Scientist: A phenylalanine sits on one of the target's strands, offering a binder a flat, greasy ring. The protein is the KH domain of K homology domain-containing protein 4 from Mycosarcoma maydis.

The target sequence is: DYISETVTISRRYHRTLLGEKAIFIHDIESKTSSSVRFPARESASDLVTIFGPESQIHIAAQMLLDHVP

The starting minibinder, 93 residues long, is: QHKITREEYEERFFTHMFTTLAQEHPKAFAKLKKKIKKNKAKSFNEKYRLFEIFMGHDQDALIRLTRKAKREIRKEAEEEEKKKKKKKKKKKQ

Co-folded model of the target and the binder:
């Protein structure tokens, strides 16, 4: 089953997690069959939304959080 | 037993968020609708981006809306499953 999960990550780290070509994010998405959505830069939001299989979505969230300074 | 697709889940998720905003903050929703029309946003991704920009200063509201949308979709899935079981029972008789 597909579900959503939100992860609060200070937006000062969003550029770092994305990098220039989102290589890290694409790796997470591939490994967990999930989609990671960062908010628009103009939004002032800290909410990162993940859509993915219920069995994999927390792995994707943890991979993101492990890379937050 | 039918599971909804990724695309259907995402569409329902955003629809529930928009519906809740319209119910709780109708004037704000009207402004968002104007922005959607002005920007000619057609896909849910385009509409959601405008929604995020519009709502970005109220993080607690965004969290609440996402949690409610998740709950509503779960309820819909449960109701759909109950209807399918009822239908199978009647067909068997």
């Amino acid at each position: 089953d597909y579900i959503s999960e939100t992860v609060t990550i200070s937006r000062r780290y969003h550029r770092t997690l994305l990098g220039e070509k989102a290589i890290f994010i694409h790796d997470i998405e591939s490994k967990t069959s999930s989609s990671v959505r960062f908010p628009a830069r103009e939004s002032a939001s800290d909410l990162v939304t993940i859509f993915g299989p219920e069995s994999q979505i927390h792995i994707a969230a943890q991979m993101l959080l492990d890379h937050v300074p | 037993q039918h599971k909804i697709t990724r695309e259907e889940y995402e569409e329902r998720f955003f629809t529930h968020m928009f519906t809740t905003l319209a119910q709780e903050h109708p004037k704000a929703f009207a402004k968002l609708k104007k922005k959607i029309k002005k920007n000619k946003a057609k896909s849910f991704n385009e509409k959601y981006r405008l929604f995020e920009i519009f709502m970005g200063h109220d993080q607690d509201a965004l969290i609440r809306l996402t949690r409610k949308a998740k709950r509503e979709i779960r309820k819909e899935a449960e109701e759909e499953e109950k209807k399918k079981k009822k239908k199978k029972k009647k067909k068997k008789q």

Colleague: That ring is the target's F51. Every structure and outcome here comes from prediction, with nothing measured at the bench. The starting design has no dependable placement on the target.

Scientist: The first trial changes the binder with I63→L and E81→K. Does it become less sticky?

Colleague: No, it is predicted to become stickier. A defined pose appears, with L63 in the binder's fourth helix resting against target T6, while K81 in that helix makes no lasting contact. Leucine's shape may suit the spot, but neither change is tested alone. This becomes the current lead.

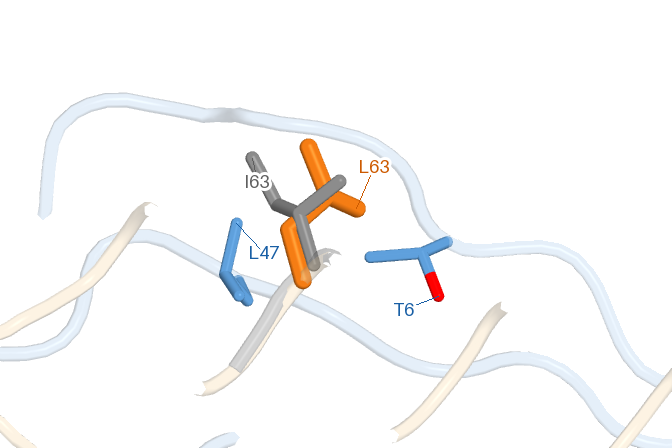
I63→L near target T6 and L47, with the old side chain gray, the new one orange and target residues blue. The close-ups each come from a single predicted structure, whose polar contacts are dashed; the text goes by what most predictions agree on, which may be fewer bonds.

Scientist: E10→K with T19→I: good idea or bad idea?

Colleague: Bad idea, as predicted binding drops sharply. Both sit in the binder's first helix, where E10 lies against target F51 and T19 has no regular partner. The variant has no reliable pose, and the contacts don't reveal which change is responsible.

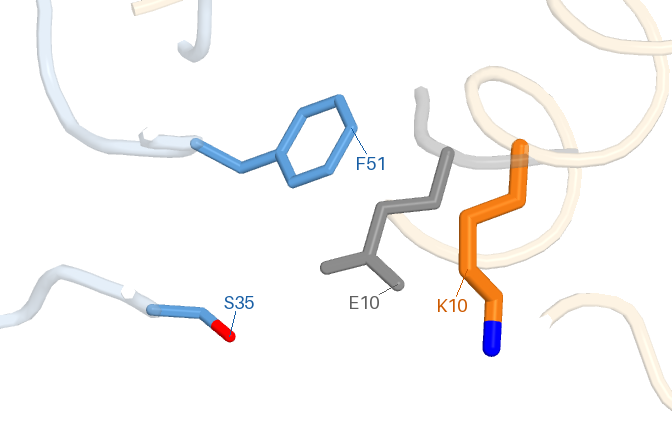
E10→K near target S35 and F51, overlaid on the earlier design's pose.

Scientist: Would E10→R, F13→V and R74→N hurt the grip?

Colleague: Yes, the modelled grip weakens greatly, and the placement becomes uncertain. Binder F13, in the first helix, covers target S4 and F51, and E10 also meets that ring. R74, in the fourth helix, only grazes target I3. A small valine may leave the ring poorly covered, though the other changes could contribute.

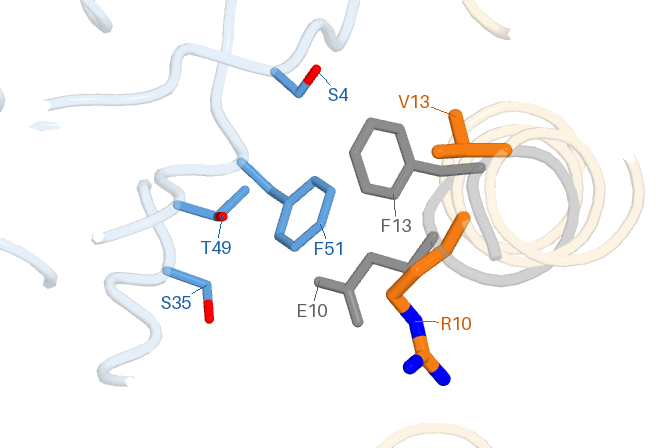
E10→R and F13→V near target S4, S35, T49 and F51, overlaid on the earlier design's pose.

Scientist: Is the binder less sticky with Y48→R and R74→K?

Colleague: Yes, much less sticky by prediction, with no settled pose. Y48, in the binder's third helix, leans on target R37, so an arginine there could bring like charges together. The change at 74 keeps its charge and involves only a faint contact with target I3, but it can't be ruled out.

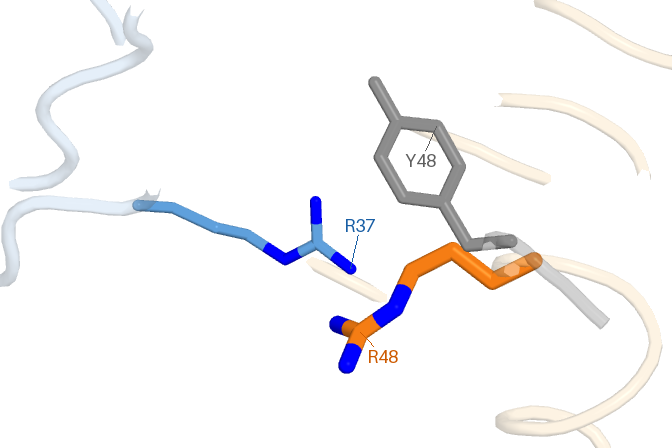
Y48→R beside target R37.

Scientist: How about R49→L, I53→R and K70→E, good or bad?

Colleague: Bad, with a steep fall in computed binding and no clear docking. In the third helix, R49 and I53 both meet target A40 and E42, with R49 forming a salt bridge to E42. In the fourth, K70 pairs with target E5 and hydrogen-bonds to the S4 backbone. The variant gives up both ion pairs and may set an acid against E5, so several causes are plausible.

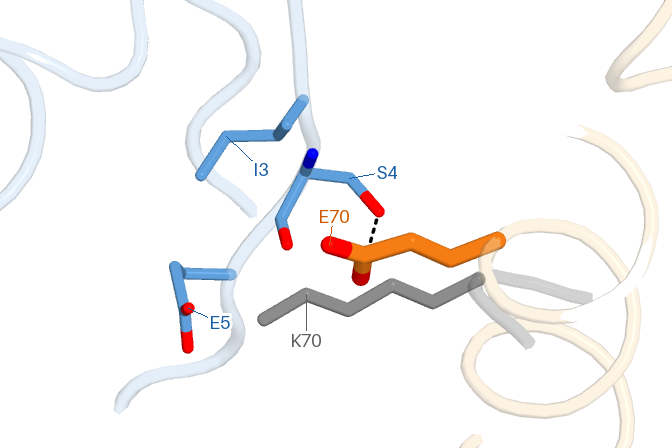
K70→E near target I3, S4 and E5.

Scientist: Do F13→L and K70→R weaken the hold?

Colleague: Yes, the expected hold is far weaker, and the pose dissolves. Leucine stays greasy but lacks the flat face that F13 presents to target S4 and F51. Arginine stays positive but may fit differently against target S4 and E5. Either could matter.

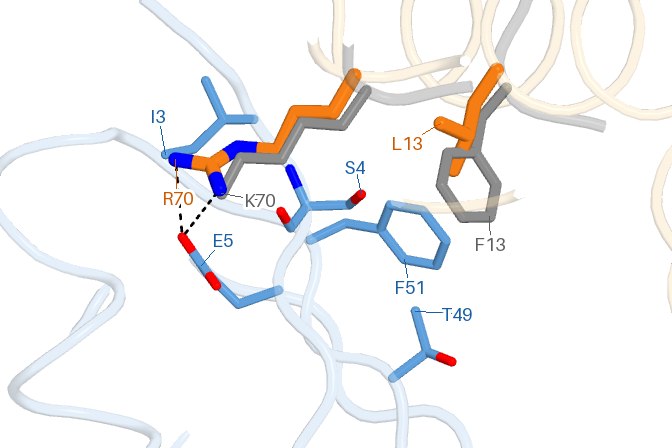
K70→R and F13→L near target I3, S4, E5, T49 and F51.

Scientist: Do Y9→N, Q59→R and L62→F cost any stickiness?

Colleague: Yes, a great deal in the prediction, leaving no trustworthy pose. Y9, in the first helix, spans target Y2, I3, S4 and F51 and hydrogen-bonds to the S4 backbone. In the fourth helix, Q59 lies along target S45 and D46, bonding to the D46 backbone, and L62 meets target L47. Asparagine probably cannot cover what tyrosine does, but the changes aren't separated.

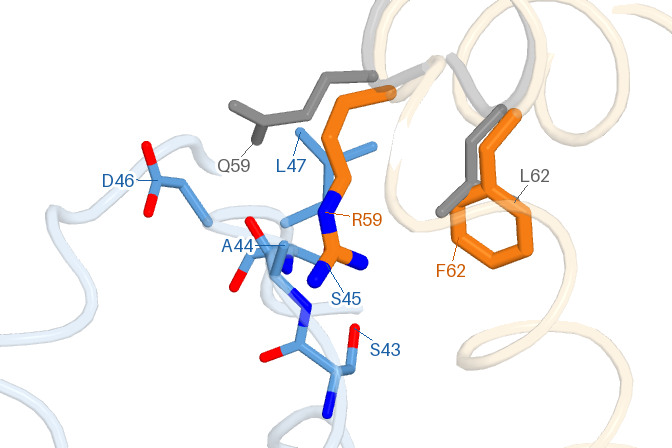
Q59→R and L62→F near target S43, A44, S45, D46 and L47, overlaid on the earlier design's pose.

Scientist: Is I53→K on its own a good idea?

Colleague: No, predicted binding drops. I53 sits against target A40 and E42, and with lysine the pose is no longer dependable. A positive charge near E42 looks attractive on paper, but I infer that compact, nonpolar packing matters more here.

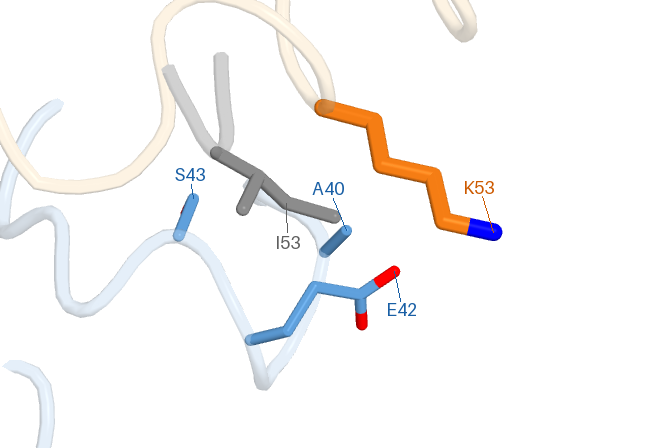
I53→K near target A40, E42 and S43.

Scientist: Would F13→M, R49→A and G56→H loosen the grip?

Colleague: Yes, severely in the model, and no firm placement survives. The ring that meets target S4 and F51 goes, as does the salt bridge to target E42. G56, in the third helix, skims target S43, A44 and S45, where histidine might be crowded. The blame can't be divided.

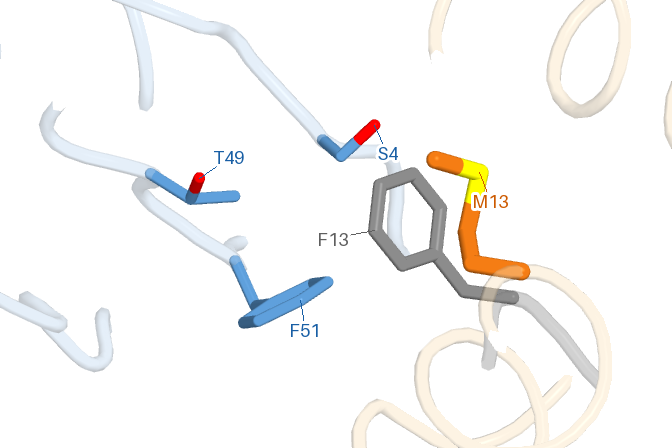
F13→M near target S4, T49 and F51, overlaid on the earlier design's pose.

Scientist: With R6→I and L62→E, is the binder less sticky?

Colleague: Yes, it is predicted to be far less sticky, without a defined pose. R6, in the first helix, rests on target Y2, and L62 on target L47. A charged glutamate against that leucine seems costly, and branched isoleucine may also fit poorly at 6.

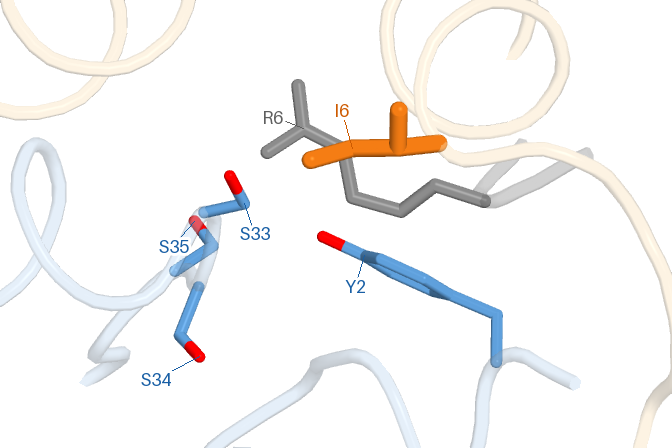
R6→I near target Y2, S33, S34 and S35.

Scientist: R6→H alone: good or bad for binding?

Colleague: Bad, as computed affinity falls a long way and the pose becomes unreliable. Histidine's short, stiff side chain may be unable to lie along target Y2 as arginine's long one does.

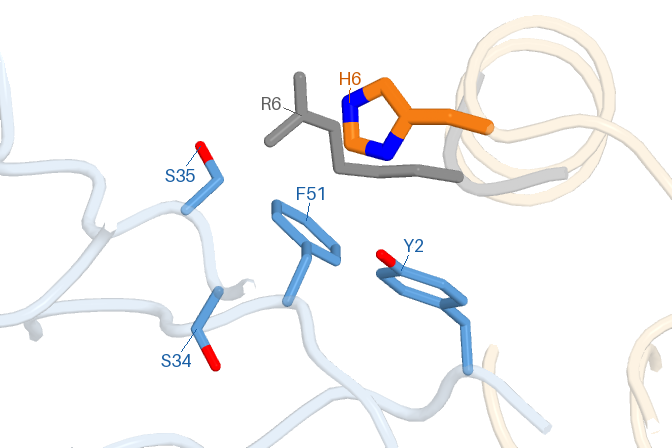
R6→H near target Y2, S34, S35 and F51, overlaid on the earlier design's pose.

Scientist: Would R6→M hurt the grip?

Colleague: No, it is predicted to improve it. M6 keeps target Y2 and also reaches S34, S35 and F51. Elsewhere, binder E52 gains a backbone hydrogen bond with target S43, and L63 picks up target L47. Considering arginine, isoleucine and histidine too, this spot seems to favor a long, flexible, uncharged chain. This is now the current lead.

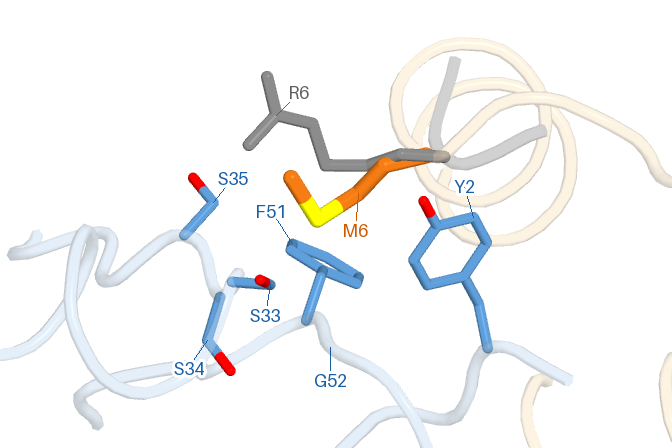
R6→M among target Y2, S33, S34, S35, F51 and G52.

Scientist: Does E52→D make it less sticky?

Colleague: Yes, far less in the prediction, and the docking turns uncertain. E52, in the third helix, lies on target P39, hydrogen-bonds to the A40 backbone and has that link to S43. Aspartate keeps the charge but is one carbon shorter and less comfortable in a helix. Either might contribute, though the contacts don't settle it.

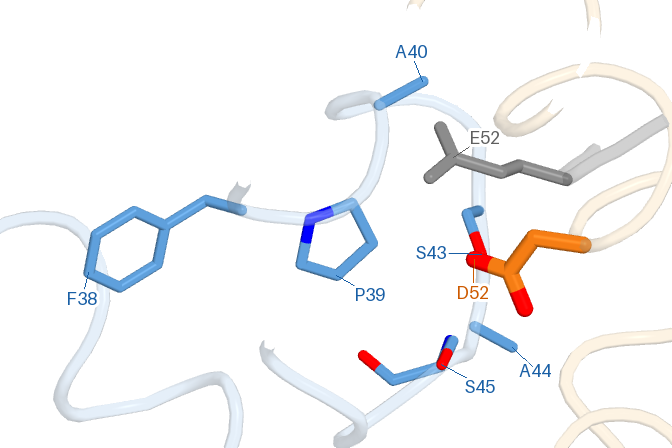
E52→D near target F38, P39, A40, S43, A44 and S45, overlaid on the earlier design's pose.

Scientist: And E10→M, good idea or bad?

Colleague: Good idea, since predicted affinity rises. The residue meets target F51 both before and after, so the gain may come from removing a negative charge beside an aromatic face. M10 joins the current lead.

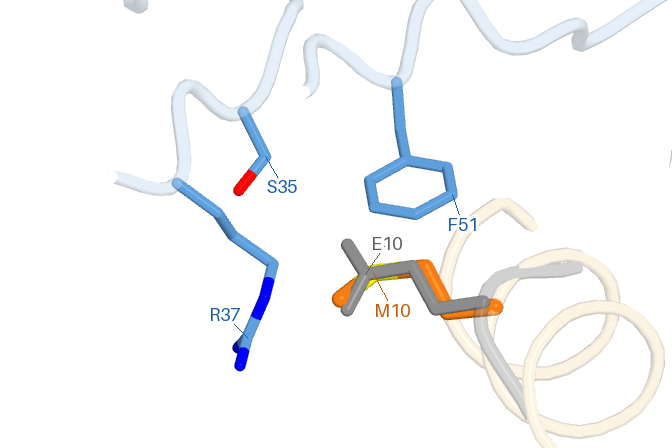
E10→M near target S35, R37 and F51.

Scientist: Would M10→K, Y48→I and K70→I together harm the hold?

Colleague: No, the modelled hold improves. K10 stays against target F51 and adds a hydrogen bond to target S35. I48 only brushes target R37, as Y48 does by this stage. I70 keeps a contact with target I3 but gives up the bonds to S4 and E5, and binder Q59 slips off target S45.

No single change gets the credit, but all three enter the current lead. Evidently that salt bridge is dispensable here, and lysine at 10, part of an earlier setback, is acceptable in this setting.

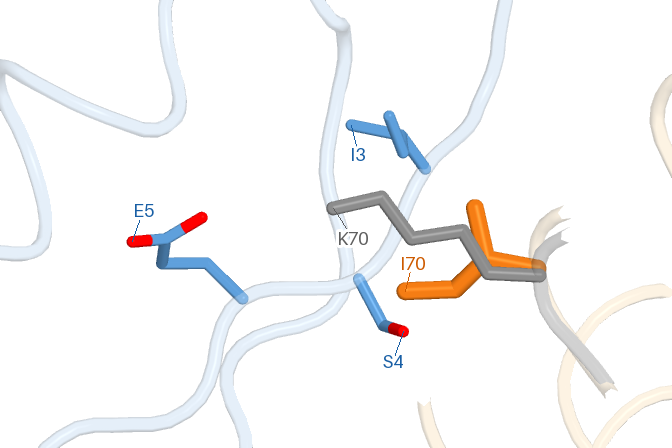
K70→I near target I3, S4 and E5.

Scientist: With L62→Y and L63→I, does stickiness fall?

Colleague: No, it is expected to rise. Both positions still press on target L47, although 63 loses target T6 and binder E52 loses its backbone bond to target S43. Tyrosine may cover L47 more broadly, but the contacts don't explain the gain. Both changes carry into the current lead, returning 63 to its starting residue.

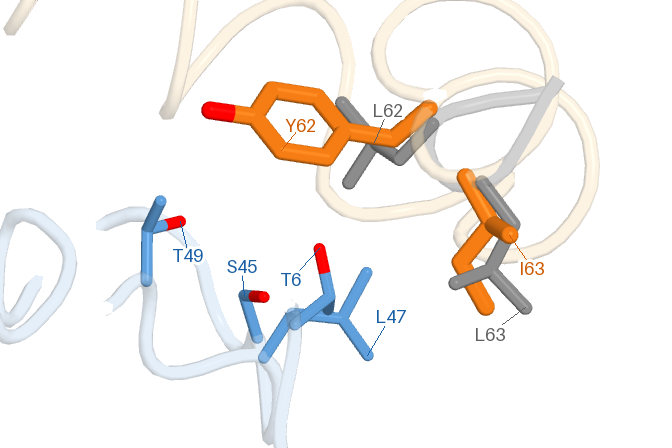
L63→I and L62→Y near target T6, S45, L47 and T49.

Scientist: R49→D, E52→D and H57→P: good or bad?

Colleague: Bad, as predicted binding drops, though the pose holds. D49 still touches target A40 but loses the salt bridge to E42 and puts an acid near it, a plausible cause. D52 keeps what E52 has by now: a salt bridge with target R37, contact with P39 and the A40 backbone bond. So aspartate can reach those partners in this setting. In a binder loop, P57 grazes target A44, where H57 has no stable contact. The current lead stays.

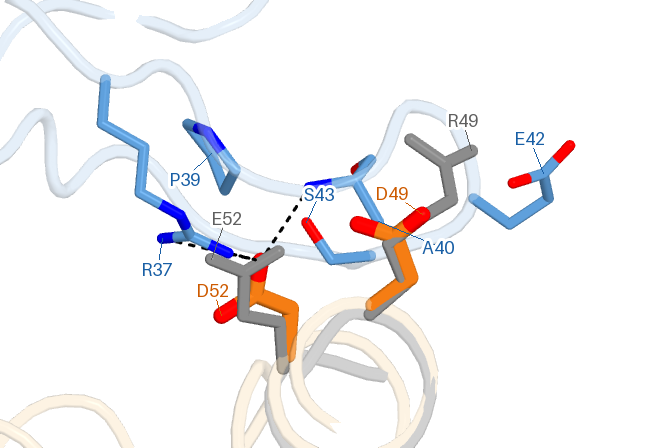
E52→D and R49→D near target R37, P39, A40, E42 and S43.

Scientist: Which design comes out best overall?

Colleague: The one carrying R6→M, E10→K, Y48→I, L62→Y, K70→I and E81→K. Its predicted binding is far better than the start's, and its interface is modelled with confidence.

Its sequence is: QHKITMEEYKERFFTHMFTTLAQEHPKAFAKLKKKIKKNKAKSFNEKIRLFEIFMGHDQDAYIRLTRKAIREIRKEAEEEKKKKKKKKKKKKQ

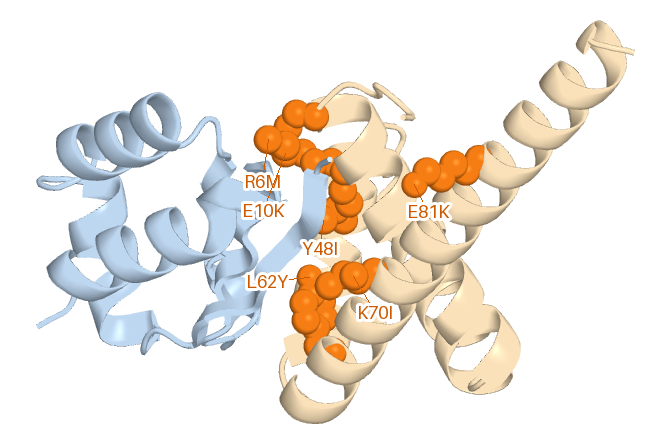
The whole final complex, with the target pale blue, the binder pale orange and side chains that differ from the start as orange spheres.

Scientist: So what does this target want from a binder?

Colleague: The predictions favor surrounding target F51 from the binder's first helix: flexible methionine at 6, aromatic rings at 9, 13 and 14, and methionine or lysine at 10. Y9 also bonds to the target's S4 backbone. Position 14 is never varied, and 9 and 13 change only in combinations, so those preferences are less certain.

In the third helix, they favor R49 pairing with target E42, E52 pairing with target R37 and bonding to the A40 backbone, and nonpolar I53. In the fourth, Q59 bonds to the target's D46 backbone, Y62 and I63 cover target L47, I70 meets target I3, and R74 pairs with target E54.

The clearest things to avoid, each computed to weaken binding on its own, are histidine at 6, aspartate at 52 and lysine at 53. The combined changes also caution against losing the rings at 9 and 13, placing a charge against target L47, or setting like charges beside target R37, E42 or E5.